Antibody mutations at the surface of an XRE family regulator

The binder covers a mostly helical surface of an XRE family transcriptional regulator from Acetobacteraceae. The patch takes in a helix bearing both acidic and nonpolar side chains, the short glycine turn that follows it, and parts of the helices beyond. All structures and binding effects here are model predictions, and experiments might show something different.

The target sequence is: MTQNITGRPIASMRSILADAVEMAGGQNAWARRTGIPQSVVSETLNERREVSESIVNALGYVTRTVCIPMKGQNHA

The starting antibody Fv is: VH: QVQLVQSGAEVKKPGSSVKVSCKASGYTFTNYVIHWVRQAPGQGLEWIGVIVLPNGETAYNQKFKGRATITADKSTSTAYMELSSLRSEDTAVYYCARFELSLLLGRSSNFVWGQGTLVTVSS VL: QIQLTQSPSSLSASVGDRVTITCSASSSVYRVYWYQQKPGKAPKAWIYKTSNLYSGVPSRFSGSGSGTDYTLTISSLQPEDFATYYCQQGFYDPSTFGGGTKVEIK

Modelled complex:
Amino acid sequence: MTQNITGRPIASMRSILADAVEMAGGQNAWARRTGIPQSVVSETLNERREVSESIVNALGYVTRTVCIPMKGQNHA
Amino acid sequence: QVQLVQSGAEVKKPGSSVKVSCKASGYTFTNYVIHWVRQAPGQGLEWIGVIVLPNGETAYNQKFKGRATITADKSTSTAYMELSSLRSEDTAVYYCARFELSLLLGRSSNFVWGQGTLVTVSS
Amino acid sequence: QIQLTQSPSSLSASVGDRVTITCSASSSVYRVYWYQQKPGKAPKAWIYKTSNLYSGVPSRFSGSGSGTDYTLTISSLQPEDFATYYCQQGFYDPSTFGGGTKVEIK
């Protein structure tokens, strides 16, 4: 029934992570605060690692699975 | 509009301390970060550290750790940077700034630098 | 700590010239920020997140880059563009600035 919830692809959370890291004063500062290893933060920002649920949760978000229509298709 | 107003210029002797204030107006001070940056005469910009509000966490350039202390008073919307054991190399204009580092989810409407505070260290 | 090397350190150009300033990081950073500073004034935010202009910044300015290499470009230099431009990163502790590029108008 929550039709107004706006979600975003998990990969787009890299931008939010970048904002959070800069706000904390650097990757080590954010890593210490959240308990996430700095190497995981660095690899995620440099796209050598997928965005994990632990990073999403450390940013204050939760994940949900949604179904979306296939691009460019209309149902008959 | 958002404004950061800093305390006035100071002349200090080597070995003493200085505390520069930075008063914010035009938005909620507790929901932002305040950076401190200095610029020696004729030189570039050097980052000193940051205070993250509302939780008060700080991070420092290692060059200044042990000498710099960044604090904030939420009731007066004022941040402070204190630098101890001053030496002539600390002569600089000290700026507070709310950087547009995407700290508030990609909005830049509240970014501003303070006017700067000249601190002169001489005997 | 991340060293940001700006090139050139200074330049002199004519009104209407295309000017390109580079910022090279000692290790890959996610993005950089650019500031304009005129003599005797506090720096001003100019370009954020590598390529986005702050409100009021003329469209002749642009930013680009990724990884270690970033640029600020002025497509047609104007007299009011004389200033020193600084790049900055905040991903690796401590936040660092480039040494600045002073742009002078002939």

Residues are numbered sequentially along each chain, not by an antibody scheme. At the start, light R31, Y33 and K49 meet the acidic pair D19 and E22 on the target, while heavy V33 and L103 rest against target M23. Each mutant is made from, and compared with, the working design, meaning the best design so far.

Light G90->L puts a side chain on a CDR-L3 glycine that only grazes target V21, E22, G25 and G26. Following this mutation, predicted binding is enhanced, and L90 enters the working design. The leucine lies against target E22, and heavy V52, F99 and L101 gain contacts with target A24, E22 and D19, respectively. Filling space beside E22 probably helps both chains settle onto the helix, outweighing contacts lost at target A29 and R33.

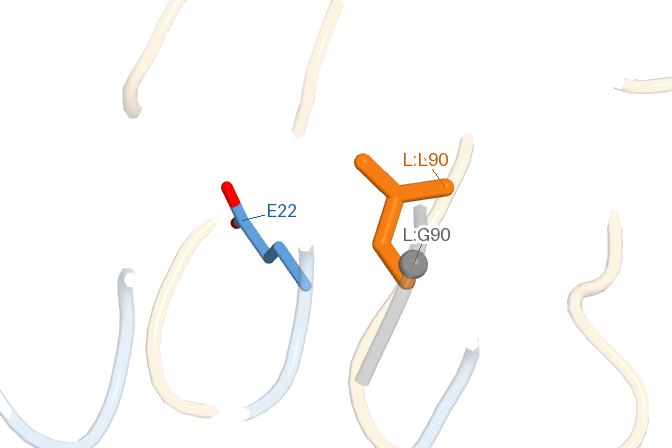
Light G90->L beside target E22, with the old residue in gray, the new one in orange and the target in blue. In every panel, a dashed line is a polar contact in that particular model; the description keeps to bonds found in a majority of the models.

Light R31->Y replaces a CDR-L1 arginine that forms salt bridges with target D19 and E22. For this binder, the mutation is predicted to hinder binding severely, so R31 stays. The mutant cannot be placed reliably on the target, which leaves its contacts unknown. A neutral ring presumably cannot stand in for a positive charge shared between two carboxylates.

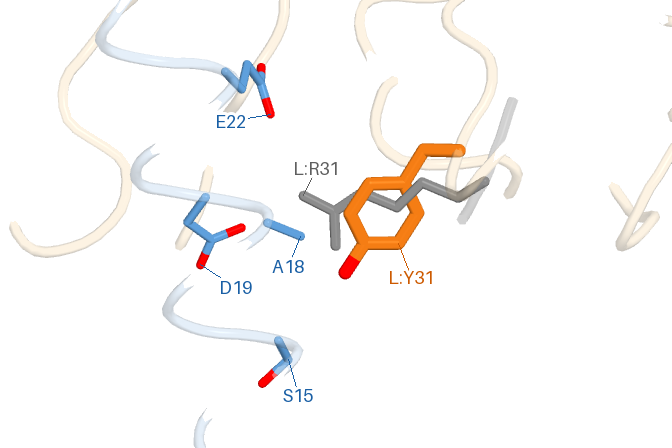
Light R31->Y with target S15, A18, D19 and E22.

Heavy F99->K changes a CDR-H3 ring that rests on target E22 and M23. Carrying the lysine, the binder is expected to bind worse than the working design, which keeps F99. The lysine forms a salt bridge with E22, but the ring's packing disappears, as do the contacts of heavy L101 with target D19 and light F91 with E22. An extra ion pair apparently does not repay that loss.

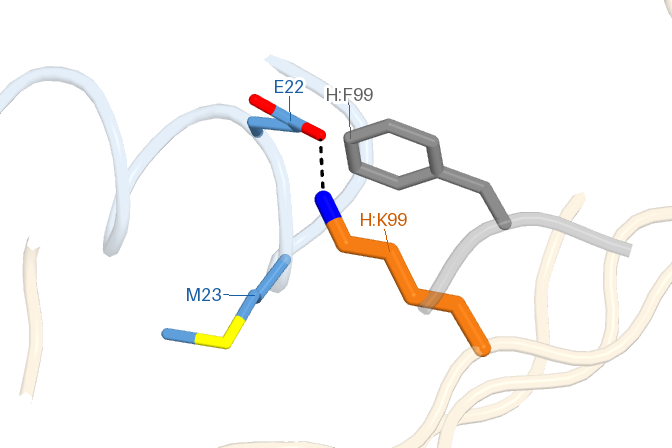
Heavy F99->K with target E22 and M23.

Heavy V33->Y enlarges a CDR-H1 residue that touches target M23. Computed binding goes down, and the valine is retained. The tyrosine reaches target A24 as well as M23, but contacts shift across the interface. Some return at target A29 and R33, while heavy V52 leaves target A24, and light Y30 and S28 lose their hold on target L45 and N46. The bulkier ring may be nudging the whole antibody out of position.

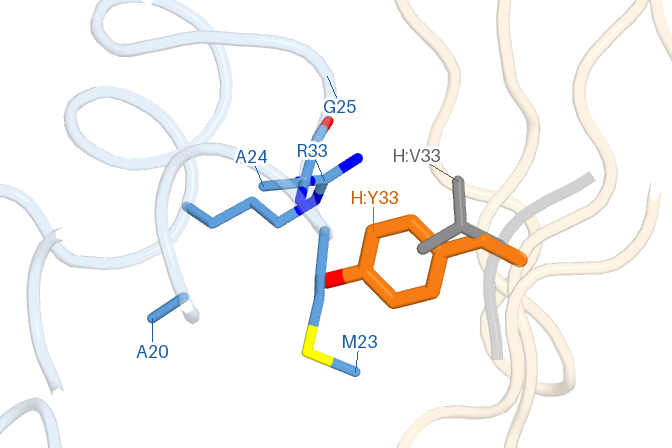
Heavy V33->Y, with the old binder laid onto the new pose, near target M23, A24, G25 and R33.

Heavy V33->W exchanges the same valine, next to target M23, for tryptophan. Following this mutation, modelled binding is greatly reduced, and the mutant is set aside. No dependable structure of the complex emerges. Together with the tyrosine result, this suggests a site with room for only a compact side chain.

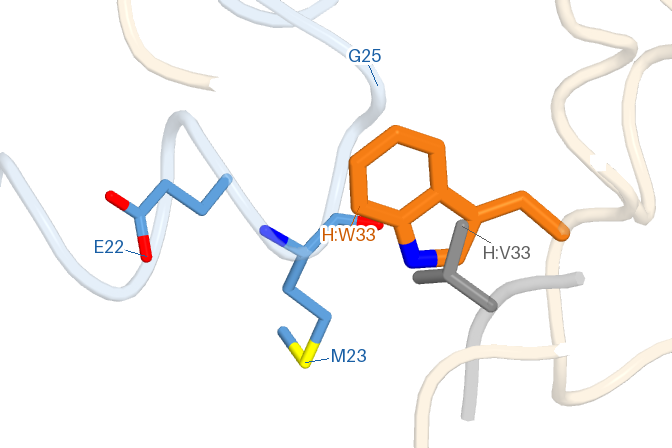
Heavy V33->W with target E22, M23 and G25.

Light Y33->F removes the hydroxyl from a CDR-L1 tyrosine that both leans on target E22 and hydrogen bonds to it. For this binder, the change is predicted to hinder binding sharply, and the tyrosine stays. The mutant's placement is too uncertain to show contacts. Since only the hydroxyl differs, its hydrogen bond is the likely explanation: covering a carboxylate without giving it a polar partner is costly.

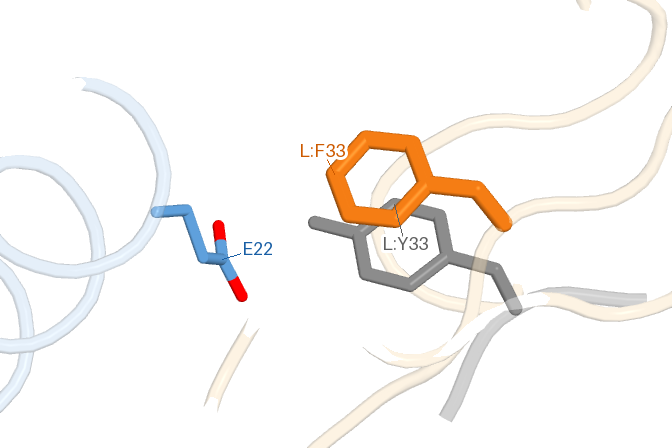
Light Y33->F with target E22.

Light D93->E lengthens a CDR-L3 acid that touches target G26 and N28 and hydrogen bonds to the backbone of target Q27. Carrying the glutamate, the binder is predicted to bind better, and this mutant becomes the working design. E93 keeps the packing and now hydrogen bonds to N28. Elsewhere, heavy R107 gains a contact with target I16 and a salt bridge with target D19, while Q27 trades its contact with light Y92 for a hydrogen bond to the backbone of light F91. The charge is unchanged, so the benefit probably comes from longer reach and the adjustments it allows.

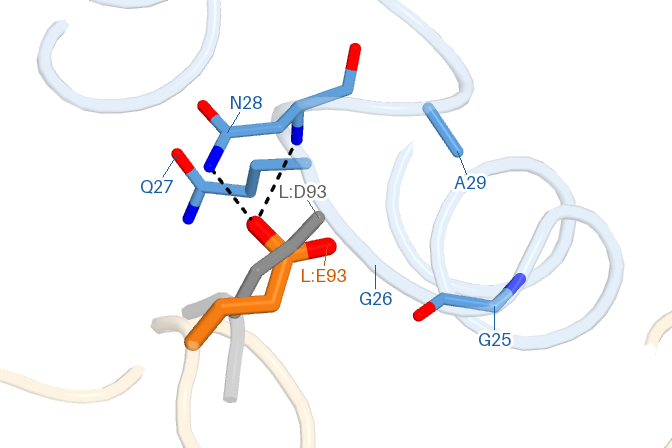
Light D93->E with target G25, G26, Q27, N28 and A29.

Light F91->L alters a CDR-L3 residue whose ring sits among target A18, V21, E22 and L45, and whose backbone bonds to target Q27. Predicted binding goes up, and L91 is carried forward. Leucine packs against the same residues, and light Y92 regains its contact with Q27, although hydrogen bonds to target Q27, S42 and N46 are lost. A branched aliphatic group may fit this largely nonpolar patch better, but the contacts alone do not explain the gain.

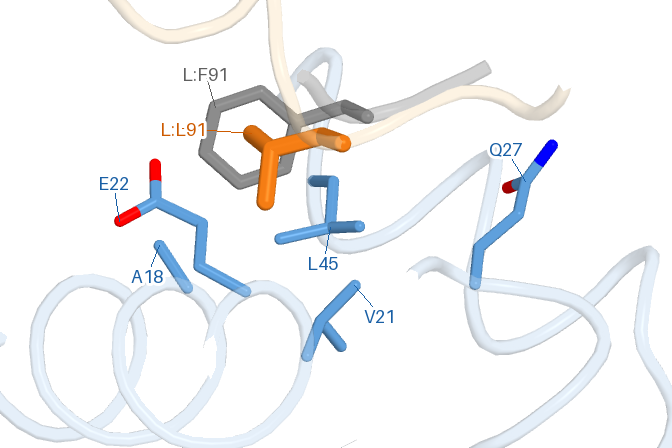
Light F91->L with target A18, V21, E22, Q27 and L45.

Light Y30->F takes the hydroxyl off a CDR-L1 ring lying along target R14, S15 and A18. Following this mutation, computed binding is essentially unaltered, and the working design keeps Y30. Phenylalanine touches the same residues, and the backbone of light E93 gains a hydrogen bond to target Q27. Unlike the hydroxyl of light Y33, this one appears dispensable.

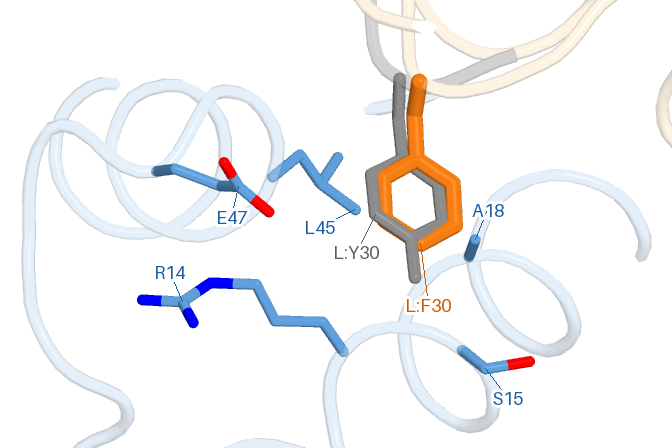
Light Y30->F with target R14, S15, A18, L45 and E47.

Heavy F99->T puts a small polar residue in place of the ring covering target E22 and M23. For this binder, threonine is expected to hinder binding, so it is not adopted. It makes no consistent contact with the target. Heavy S108 gains hydrogen bonds to target D19 and E22, but heavy L101 loses D19, and heavy R107 loses both D19 and target I16. The ring probably supports the arrangement of CDR-H3 as well as supplying its own packing.

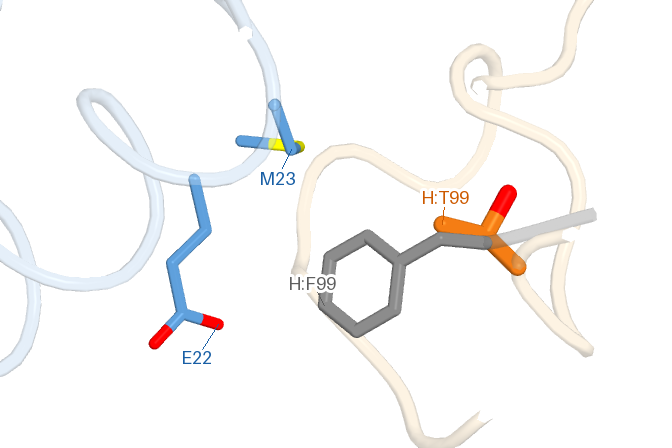
Heavy F99->T with target E22 and M23.

Light S28->T adds a methyl group to a CDR-L1 serine that now only brushes target N46. Carrying it, the binder is predicted to bind much like the working design, which stays as it is. Threonine rests against N46, and the backbone of light E93 bonds to target Q27, but these additions seem to be worth little.

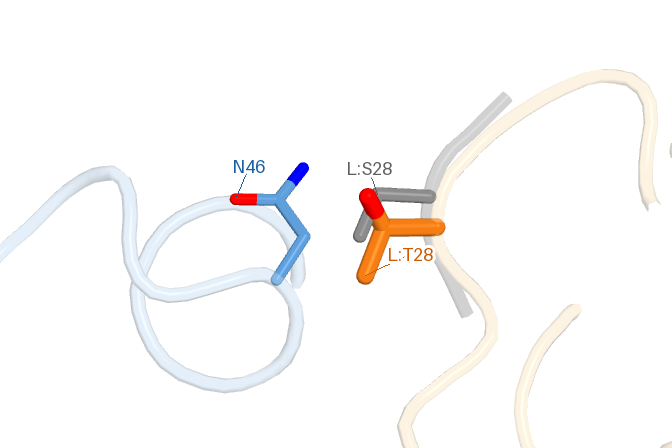
Light S28->T with target N46.

Light S28->H gives a ring to the same position, where serine scarcely reaches target N46. Modelled binding stays about level, and S28 remains. Histidine contacts both N46 and target E47. This is probably the exposed rim of the site, where touching more surface brings little reward.

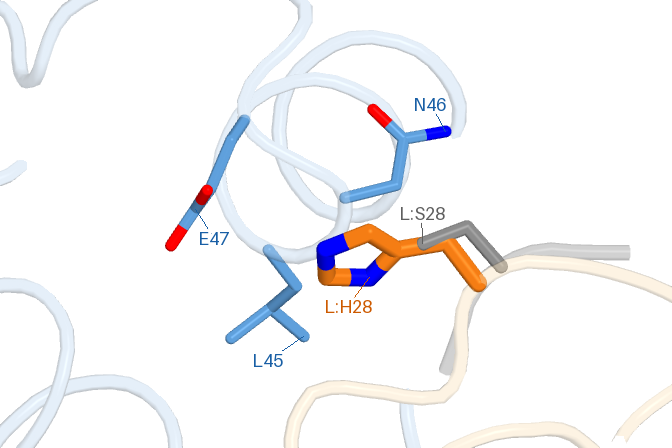
Light S28->H with target L45, N46 and E47.

Heavy F99->Y adds a hydroxyl to the ring that meets target E22 and M23. Following this mutation, predicted binding is about the same, and F99 is kept. Tyrosine preserves both contacts and adds a hydrogen bond to E22, which may only offset the cost of taking the hydroxyl out of water. Set beside lysine and threonine, it points to the aromatic ring as the useful feature.

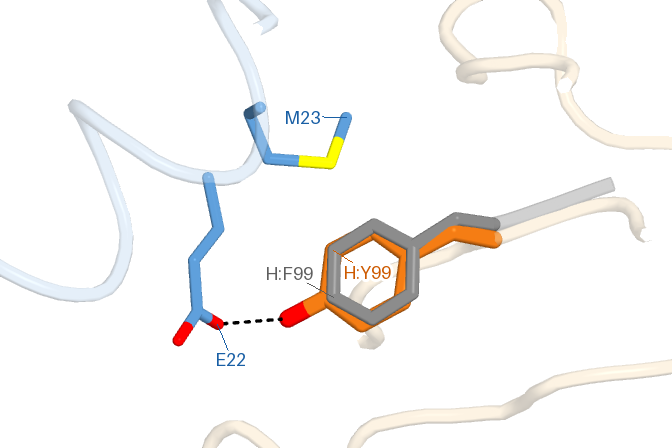
Heavy F99->Y with target E22 and M23.

Light Y30->H places a smaller, more polar ring where tyrosine covers target R14, S15 and A18. For this binder, the mutation is roughly neutral in the predictions and is not carried forward. Histidine keeps only the R14 contact, while light R31 gains hydrogen bonds to S15 that may make up the difference.

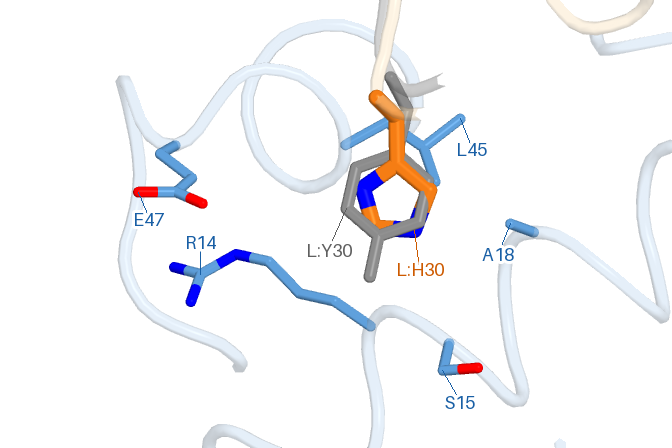
Light Y30->H with target R14, S15, A18, L45 and E47.

Heavy E100->I swaps a CDR-H3 acid, in marginal contact with target M23, for a nonpolar residue. Carrying isoleucine, the binder is expected to bind about as well as the working design, so E100 stays. The contact with M23 remains marginal, and heavy V52 slips off target A24. The position seems too little engaged for its chemistry to matter much.

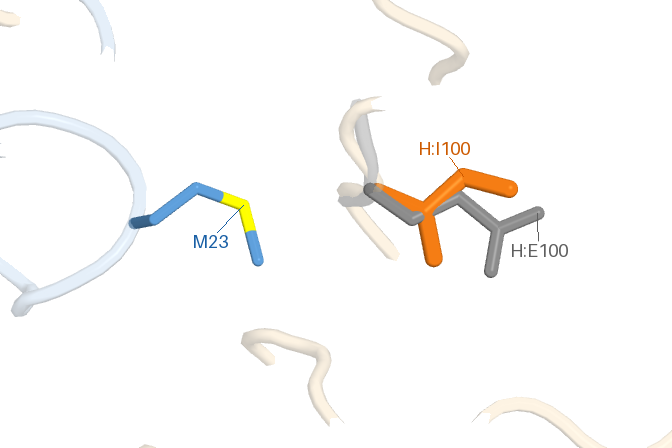
Heavy E100->I with target M23.

Light Y92->N shrinks a CDR-L3 residue that lies against target Q27 and S42 and hydrogen bonds to the S42 backbone. Computed binding hardly moves, and Y92 is retained. Asparagine only skims Q27, while light S28 gains a hydrogen bond to target N46. Either that bond compensates, or the tyrosine contributes less than its contacts suggest.

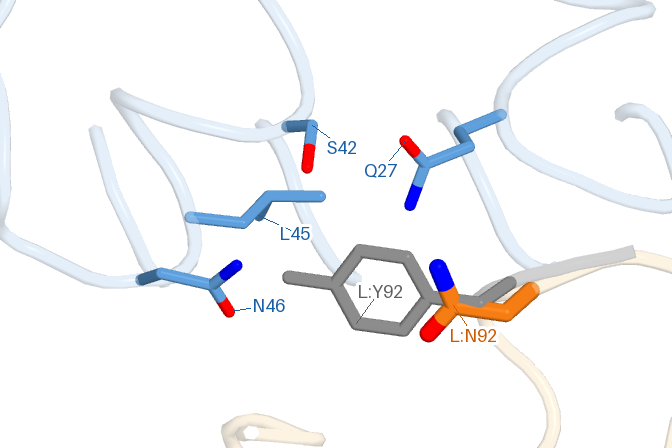
Light Y92->N with target Q27, S42, L45 and N46.

The best design of the series carries light G90->L, F91->L and D93->E. It is predicted to bind far better than the start, and its interface is modelled with confidence.

Its sequence is: VH: QVQLVQSGAEVKKPGSSVKVSCKASGYTFTNYVIHWVRQAPGQGLEWIGVIVLPNGETAYNQKFKGRATITADKSTSTAYMELSSLRSEDTAVYYCARFELSLLLGRSSNFVWGQGTLVTVSS VL: QIQLTQSPSSLSASVGDRVTITCSASSSVYRVYWYQQKPGKAPKAWIYKTSNLYSGVPSRFSGSGSGTDYTLTISSLQPEDFATYYCQQLLYEPSTFGGGTKVEIK

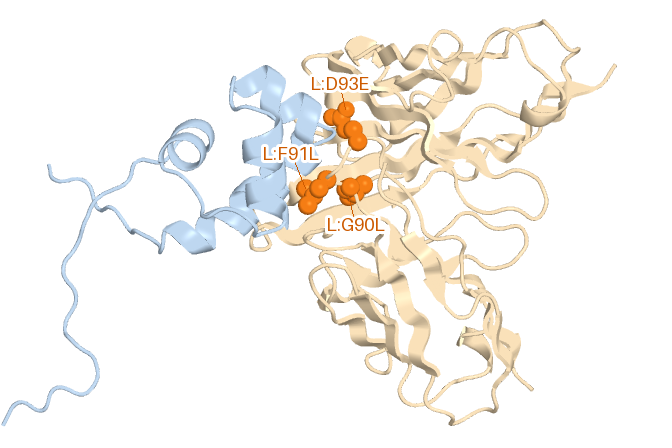
The whole final complex, with the target in pale blue, the binder in pale orange and the side chains that differ from the start as orange spheres.

Against this target, the predictions favor a binder that surrounds target D19 and E22 with both polar partners and close packing. That means a positive arginine at light 31, a hydrogen-bonding tyrosine at light 33, leucine rather than glycine at light 90, and phenylalanine or tyrosine at heavy 99. Around that center, they favor a compact valine at heavy 33 against target M23, leucine at light 91 on the patch formed by target A18, V21 and L45, and glutamate at light 93 reaching target N28.

Light 28, 30 and 92 and heavy 100 tolerate the substitutions tried, with no clear predicted gain. The changes to avoid are removing the charge at light 31 or the hydroxyl at light 33, putting a large aromatic residue at heavy 33, and giving up the ring at heavy 99, even in exchange for a salt bridge.